# Tuning a nanobody against a helicase surface

A glutamate on one helix of the target, a helicase or one domain of it, sits between aromatic side chains and faces the starting nanobody's binding loops.

Target: MYIDRNQLFKFLELDLRWPLSVNPGRATGKTFEAINTAYEFAVFKGIQAVYVASGVREMARLEKKYNELQPHVKITTYSMLETYRIGRRFSCIMFDEPSLAIKHGVNGYVSRIARENQCPIIIFGE

Starting nanobody: QVQLVESGGGLVQAEGSLRLSCLVSGDIPSSYSMGWYRQAPGKQREFVARILGERIIDYADSVRGRFTISKDNSKKTLYLQMGSLQPEDTAVYYCRLMARGEYWGQGTQVTVSS

Folding the sequences together gives this model.
Amino acid sequence: MYIDRNQLFKFLELDLRWPLSVNPGRATGKTFEAINTAYEFAVFKGIQAVYVASGVREMARLEKKYNELQPHVKITTYSMLETYRIGRRFSCIMFDEPSLAIKHGVNGYVSRIARENQCPIIIFGE
Amino acid sequence: QVQLVESGGGLVQAEGSLRLSCLVSGDIPSSYSMGWYRQAPGKQREFVARILGERIIDYADSVRGRFTISKDNSKKTLYLQMGSLQPEDTAVYYCRLMARGEYWGQGTQVTVSS
């Protein structure tokens, strides 16, 4: 299952509080597309977007590569998100974790975040 | 308001080159993305190249290595240098700017003959 890049932006505009799982194809759905969409939507809404990396090493790599997009896109991890999101509103939150949408009842966790932080959520998977 | 005007399209033989320009006028925001898209007859508009901020660039796989996106902030112009052109690159090419709104130019026709 995958969604065209243009459809993703339109989905974010609906401001739904339900997570959307997106599989943009294995090689082409890369982190760049997620971060690019997050950046464009953050600029469009005037509100910071969040990208949740799979771990600290990936977060550090992405922060270095995409540093220029700050403050519009916050790159973080699952654990760091819990503290960072307290009392904040975001334009969207993106999870680019291949196994995340499949593991551990992620939908319950993500739905809670969507309600508490008042934003749409995209889960990129394989 | 932002206005985008493309130029530089035309007819070129296969393996040829063209340089497209997109002049940006109006109230340009401090943060935005810009890019090139194209639409061949009977097909959906597709992504070609994009620049985020000043240095973060991406290309569609079909044009990577052949096309180069760049911009000149002093001239408020976005460029697309197209090399090794093939007939399948024939399309109307559109400039896009995304900020607090989405803005499109009118397009410029590129036709690549075999």
């Amino acid at each position: 299952m995958y969604i065209d890049r243009n459809q993703l932006f339109k989905f974010l505009e609906l401001d739904l509080r339900w997570p959307l799982s997106v599989n943009p194809g294995r090689a082409t759905g890369k982190t760049f597309e997620a971060i690019n969409t997050a950046y464009e939507f953050a600029v469009f809404k005037g509100i910071q977007a969040v990208y949740v990396a799979s771990g600290v090493r990936e977060m550090a790599r992405l922060e270095k590569k995409y540093n220029e997009l700050q403050p519009h896109v916050k790159i973080t991890t699952y654990s760091m998100l819990e503290t960072y999101r307290i009392g904040r509103r975001f334009s969207c939150i993106m999870f680019d974790e291949p196994s995340l949408a499949i593991k551990h009842g992620v939908n319950g966790y993500v739905s809670r975040i969507a309600r508490e932080n008042q934003c749409p959520i995209i889960i990129f998977g394989e | 308001q932002v206005q985008l005007v493309e130029s530089g399209g035309g007819l070129v033989q296969a393996e040829g080159s063209l340089r497209l320009s997109c002049l940006v006028s109006g109230d340009i925001p401090s943060s935005y993305s810009m890019g090139w898209y194209r639409q061949a007859p009977g097909k959906q508009r597709e992504f070609v190249a994009r620049i985020l901020g000043e240095r973060i660039i991406d290309y569609a796989d079909s044009v990577r290595g052949r096309f180069t996106i760049s911009k000149d902030n002093s001239k408020k112009t976005l460029y697309l240098q197209m090399g090794s052109l093939q007939p399948e690159d024939t399309a109307v090419y559109y400039c896009r700017l995304m900020a607090r709104g989405e803005y499109w130019g009118q397009g410029t026709q590129v036709t690549v003959s075999s």

Numbering runs sequentially along each chain, not by an antibody scheme. All structures and binding outcomes here are computed, not measured.

That glutamate is E40. It takes a hydrogen bond from the binder's S33 in CDR1 and salt bridges from R50 in CDR2 and R96 in CDR3. To one side, CDR2 covers the target's F32, Y66, E68 and L69; to the other, CDR3 meets its F9 and F44. Each candidate is made from the best design so far, and its substitutions carry forward only if the prediction improves.

## Candidate 1

Versus the starting design, the D58->S/E102->R variant is probably the stronger binder. In CDR3, E102 has no steady partner, whereas arginine packs on the target's F9 and forms a salt bridge with E13. In CDR2, S58 touches the target's F32 as aspartate did. Removing negative charge plausibly suits this glutamate-rich surface, though the effects cannot be separated. Both substitutions are kept.

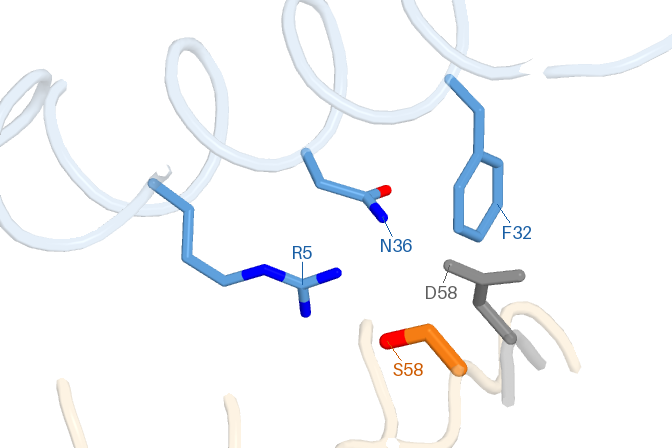
D58->S near the target's R5, F32 and N36, with the old side chain gray, the new one orange and target residues blue. Dashes in these pictures mark polar contacts in a single prediction; the text goes by what most predictions agree on, which may be fewer bonds.

## Candidate 2

Against the best design so far, S31->A/L52->I/I56->Y is predicted to bind better. Y56 keeps isoleucine's packing on the target's F32, Y66, E68 and L69 and adds a hydrogen bond to the K65 backbone. The neighbouring binder residue R55 gains hydrogen bonds to that backbone and to N67. These gains may outweigh the losses: A31 gives up a hydrogen bond to the target's H72, and I52 no longer reaches L69. All three are kept.

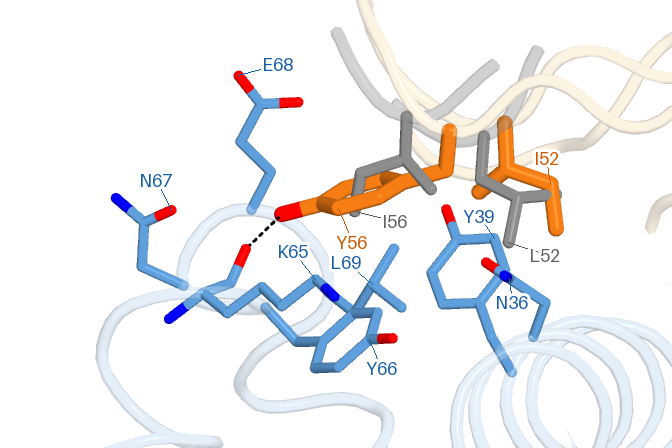
I56->Y and L52->I with the target's N36, Y39 and K65 through L69.

## Candidate 3

If G53->A/Y59->W is introduced, predicted binding stays about the same. Before and after, these CDR2 positions only graze the target's E68 and R5, respectively. The binder's E54 and R55 lose hydrogen bonds at no evident cost, which suggests those bonds are dispensable. The pair is set aside.

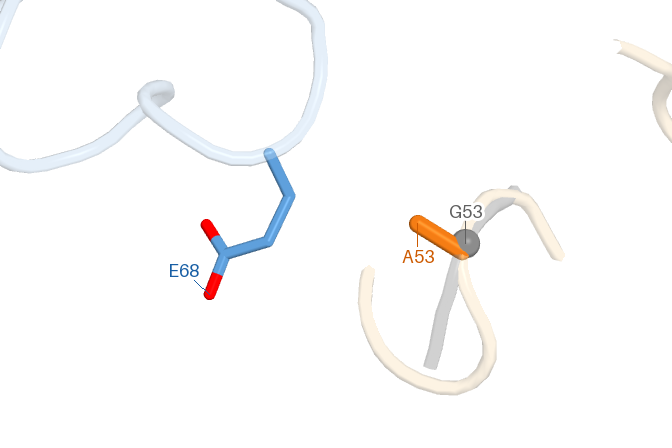
G53->A beside the target's E68.

## Candidate 4

As a result of I52->F/R55->N/R102->Y, much predicted affinity is lost. F52 reaches further, to the target's F32 and L69, but N55 loses arginine's contacts, including the salt bridge to E68. Y102 packs on the target's E13 and F44 but cannot pair charges. Extra packing seems a poor exchange for salt bridges.

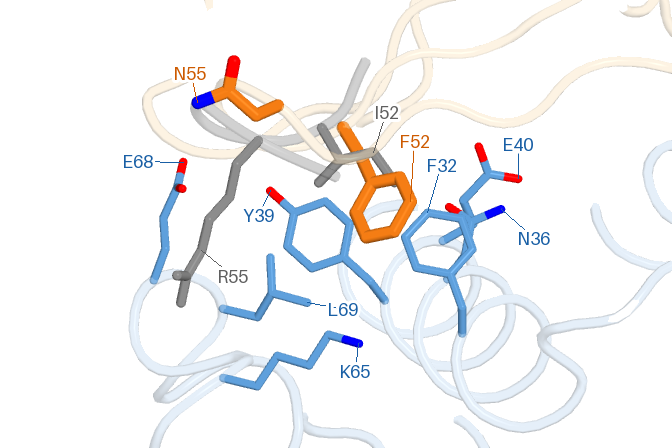
I52->F and R55->N near the target's F32, N36, Y39, E68 and L69.

## Candidate 5

With G53->Y/R96->Y/R100->L, the binder likely ranks far below the best design so far. The pose shifts, and none of the new side chains finds a steady partner. CDR3 loses R96's salt bridge to the target's E40 and R100's packing on K45 and G46, either of which may help hold the binder in place.

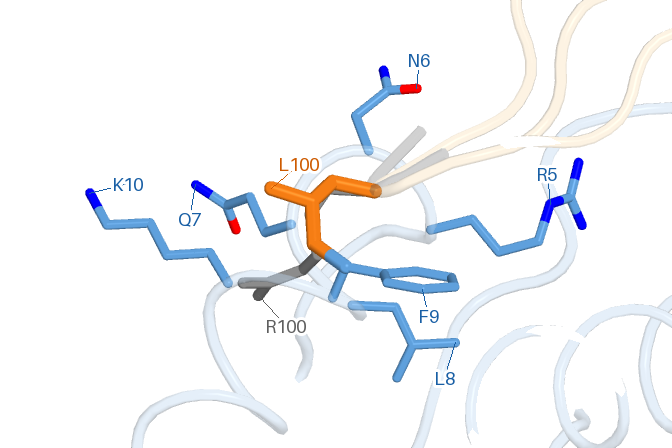
R100->L near target residues R5 through K10, with the old binder laid onto the new pose.

## Candidate 6

The prediction for R50->Y/R100->P is far worse. No reliable pose emerges, so only the old contacts can guide us. R50 bridges the target's E33 and E40, which neutral tyrosine cannot do by charge. Proline removes the arginine lying against the target's K45 and may also distort CDR3.

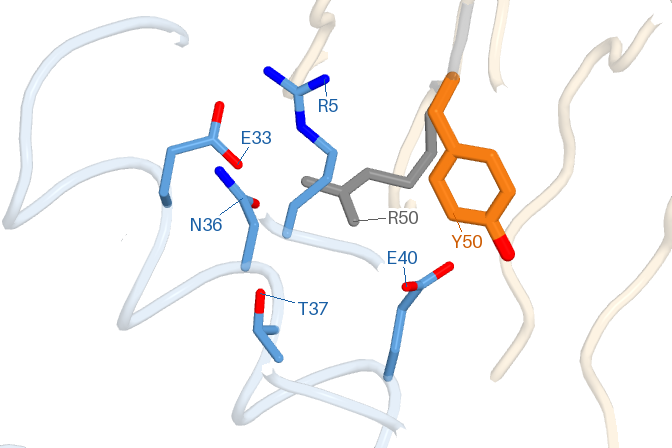
R50->Y, laid onto the earlier design's pose, near the target's R5, E33 and E40.

## Candidate 7

The A31->V/M98->Q/R102->N variant is probably a much weaker binder, and its placement is uncertain. Glutamine puts a polar amide where methionine lay against the target's F9 and F44, while asparagine gives up the charge that paired with E13. Valine also adds bulk beside the target's H72. Any of these could contribute.

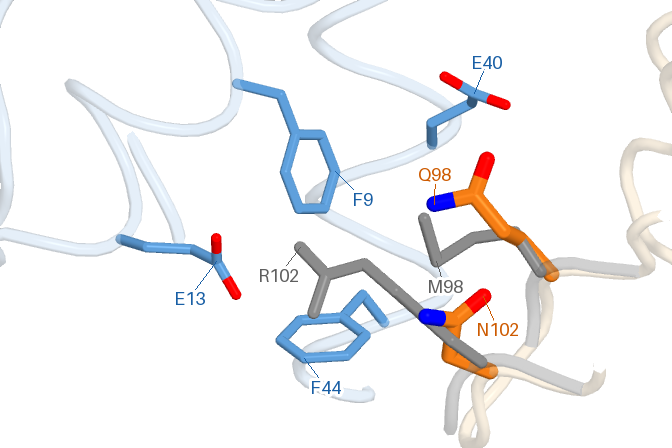
M98->Q and R102->N, laid onto the earlier design's pose, near the target's F9, E13, E40 and F44.

## Candidate 8

R55->L/Y56->F/Y59->F is predicted to bind worse. F56 preserves the ring's packing but lacks the hydroxyl to bond with the target's K65 backbone. L55 only brushes the target's E68, and F59 stays as peripheral as tyrosine. With packing at 56 intact, the lost polar contacts are the likely cause.

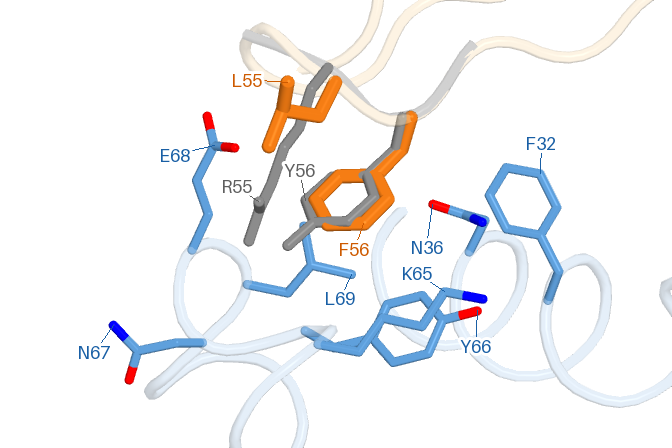
Y56->F and R55->L near the target's F32, N36 and K65 through L69.

## Candidate 9

If Y32->L/R55->Y/M98->V is introduced, predicted binding falls sharply and no pose is dependable. The binder's Y32 only skirts the target's Y39 and V43, so the other changes are easier to suspect. Tyrosine cannot replace the salt bridge to the target's E68, and short, branched valine may not span F9 and F44.

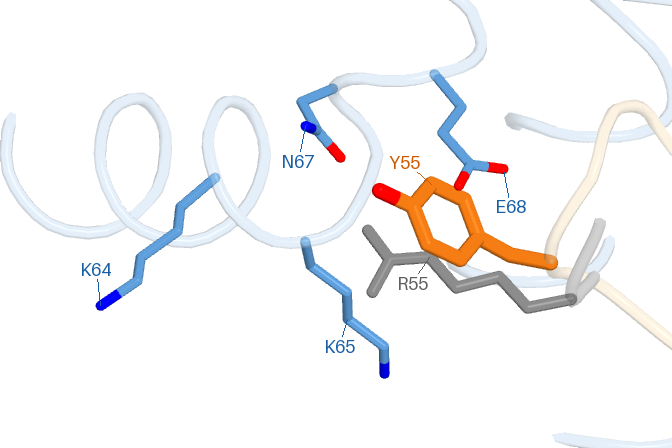
R55->Y, laid onto the earlier design's pose, near the target's K64, K65, N67 and E68.

## Candidate 10

I52->L/I57->P/R102->E brings a large loss of predicted affinity. L52 regains the target's L69, and P57 stays marginal near F32, though proline may strain CDR2. E102 loses arginine's contacts with the target's E13 and F44. This reverses part of candidate 1 and fits a preference for positive charge here.

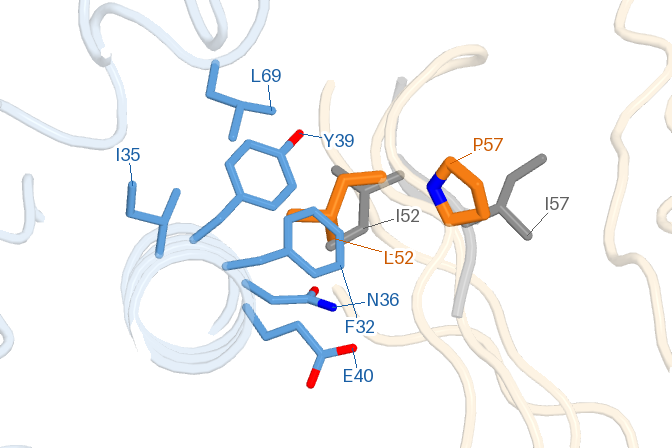
I52->L and I57->P near the target's F32, N36, Y39 and L69.

## Candidate 11

With Y32->N/Y56->E/A99->L, the binder likely ranks far lower, without a convincing pose. Glutamate replaces a well-packed ring with negative charge near the target's E68. The binder's A99 makes a backbone hydrogen bond with the target's F44, and leucine might crowd that close approach. What N32 contributes is unclear.

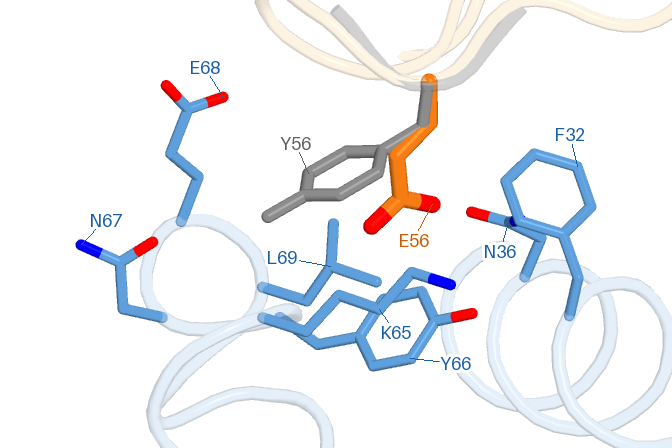
Y56->E, laid onto the earlier design's pose, near the target's F32, N36 and K65 through L69.

## Candidate 12

For A31->L/Y56->F/A99->S, the computed outcome is far worse, and the binder cannot be placed reliably. F56 retained a pose in candidate 8, so the missing hydroxyl alone seems insufficient. Suspicion falls on the replaced alanines, which sit against the target's H72 and F44 and may have little room to grow.

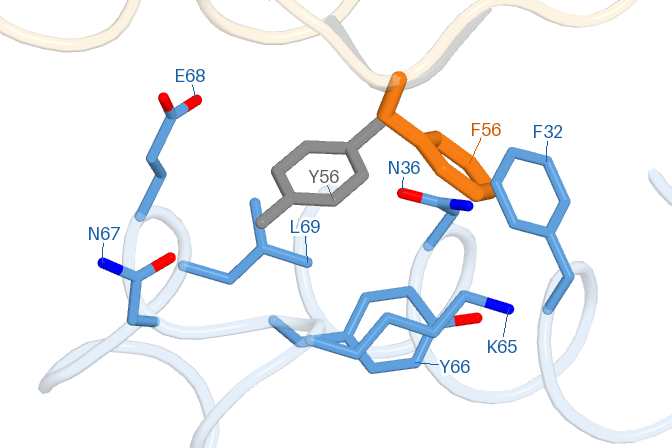
Y56->F, laid onto the earlier design's pose, near the target's F32, N36 and K65 through L69.

## Candidate 13

The I52->L/I57->P/S58->N variant is probably much weaker and has no settled pose. It shares L52 and P57 with candidate 10, so that pair may itself be harmful. S58 only skims the target's R5, F32 and E33, and the old contacts do little to explain so large a drop.

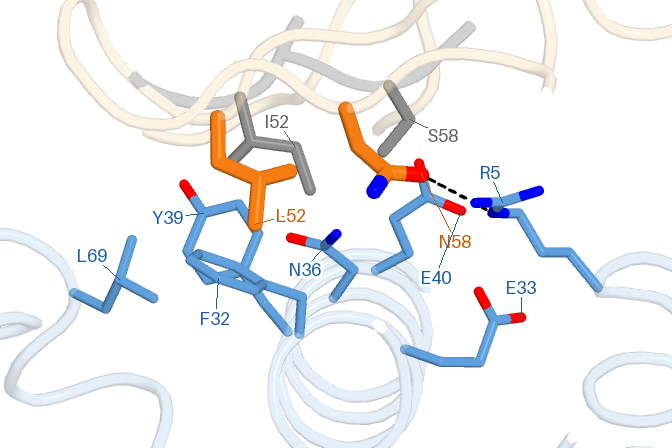
I52->L and S58->N near the target's R5, F32, E33, N36 and Y39.

## Candidate 14

R55->N/I57->N/A99->E is predicted to bind far worse, with no trustworthy pose. N55 again forfeits the charge that pairs with the target's E68, while position 57 had little contact to lose. E99 brings a charged side chain to the backbone contact with the target's F44, perhaps an awkward place to accommodate it.

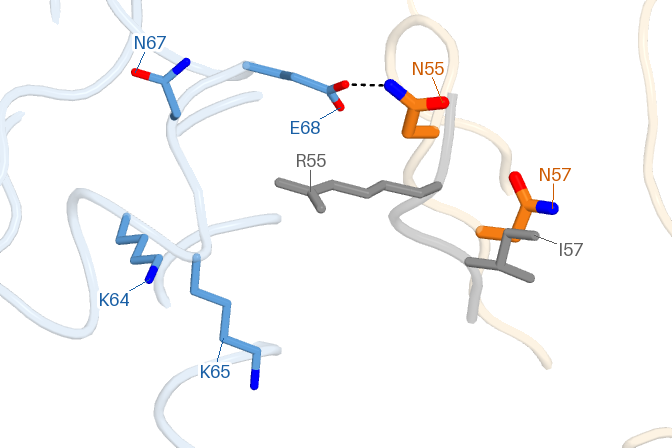
R55->N and I57->N, laid onto the earlier design's pose, near the target's K64, K65, N67 and E68.

## Candidate 15

If S33->R/R55->G/S58->R is introduced, predicted binding is badly impaired and the pose becomes uncertain. Small S33 hydrogen-bonds to the target's E40, which the binder's R50 and R96 already engage, so another arginine may crowd it. R58 could repel the target's R5, and glycine abandons the E68 salt bridge. Adding arginines is apparently not enough.

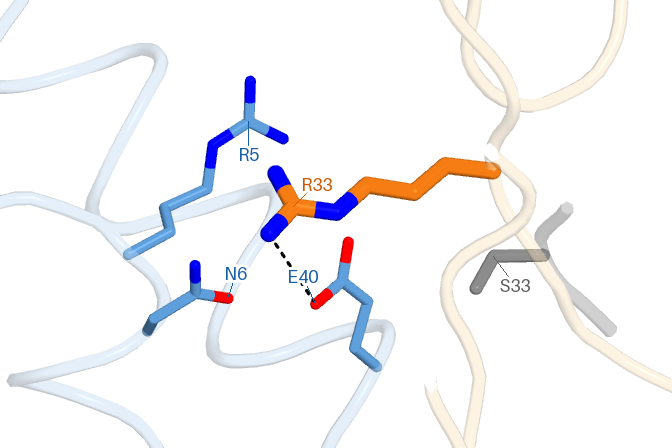
S33->R, laid onto the earlier design's pose, near the target's R5, N6 and E40.

## Candidate 16

As a result of R50->D/Y56->N, predicted affinity is lost. D50 turns the like-charge encounter with the target's R5 into a salt bridge, but gives up the bridges to E33 and E40 and now faces E40 with the same charge. N56 hydrogen-bonds to the target's E68 but loses L69 and the K65 backbone. The new bonds seem not to repay those losses.

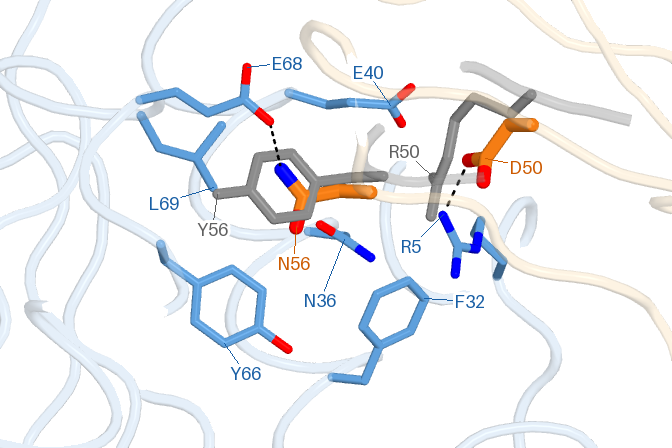
Y56->N and R50->D near the target's R5, F32, E40, Y66 and E68.

## Candidate 17

With S33->N/G101->P/R102->Y, the binder likely ranks far below the best design so far, and its position is unresolved. Y102 removes the charge facing the target's E13, but allowed a pose in candidate 4. Asparagine may additionally disturb the fit at the target's E40, or proline may bend CDR3 beside F44.

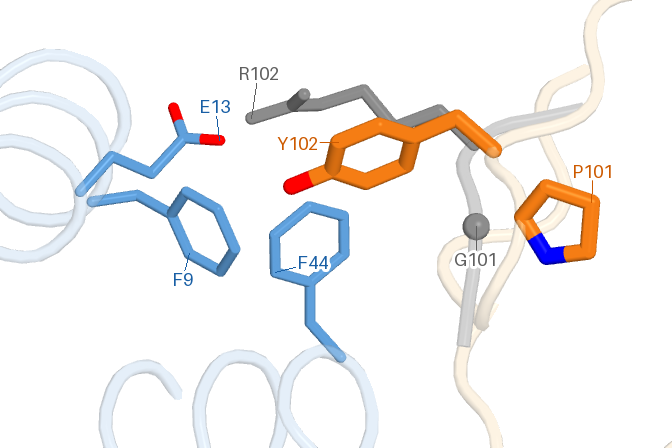
R102->Y and G101->P, laid onto the earlier design's pose, near the target's F9, E13 and F44.

## Candidate 18

The prediction for G53->A/Y59->W/G101->S is better, and all three are kept. This is candidate 3 plus S101, so the serine appears to make the difference in this background. Like glycine, it only grazes the target's F44. The binder's A31 gains packing on the target's V43, while E54 and R55 again shed hydrogen bonds. Serine may steady CDR3, but its contacts do not explain the gain.

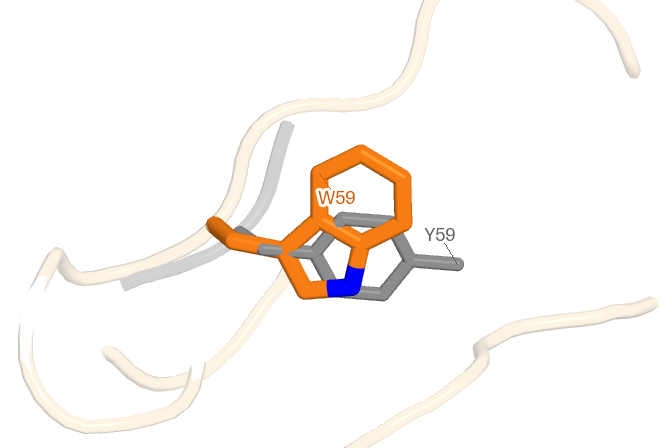
Y59->W, with no target residue close enough to be drawn.

## The resulting design

The best design overall combines candidates 1, 2 and 18. It is predicted to bind far better than the starting nanobody, with a moderately confident interface.

Final nanobody: QVQLVESGGGLVQAEGSLRLSCLVSGDIPSAYSMGWYRQAPGKQREFVARIIAERYISWADSVRGRFTISKDNSKKTLYLQMGSLQPEDTAVYYCRLMARSRYWGQGTQVTVSS

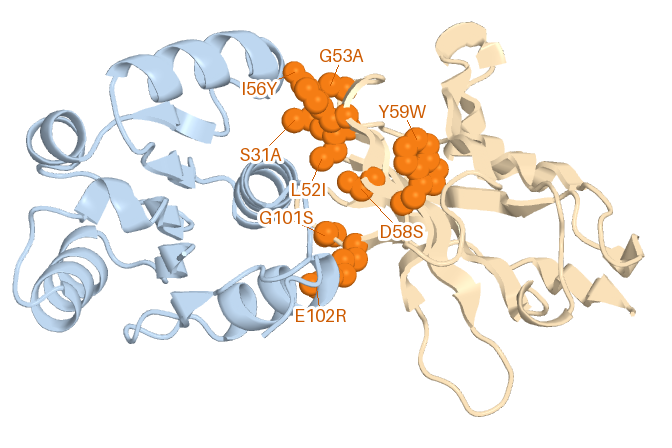
The whole final complex, with the target pale blue, the binder pale orange and side chains that differ from the start as orange spheres.

## What this target wants

Because substitutions came in groups, these preferences are inferences. The predictions favor binder arginines facing the target's glutamates: R50 at E33 and E40, R96 at E40, R55 at E68 and R102 at E13. A small hydrogen-bonding residue, S33, completes the set around E40.

They also favor nonpolar cover. The binder's Y56 lies across the target's F32, Y66 and L69, with its hydroxyl available to the K65 backbone. Binder I52 fits against N36 and Y39, and flexible M98 spans F9 and F44. Small residues suit binder positions 31, 58, 99 and 101, while 59 tolerates a larger ring.

The predictions argue against trading those arginines for neutral or acidic residues, replacing the ring at 56 with a non-aromatic polar side chain, enlarging 31, 33 or 99, and putting proline into CDR2 or CDR3.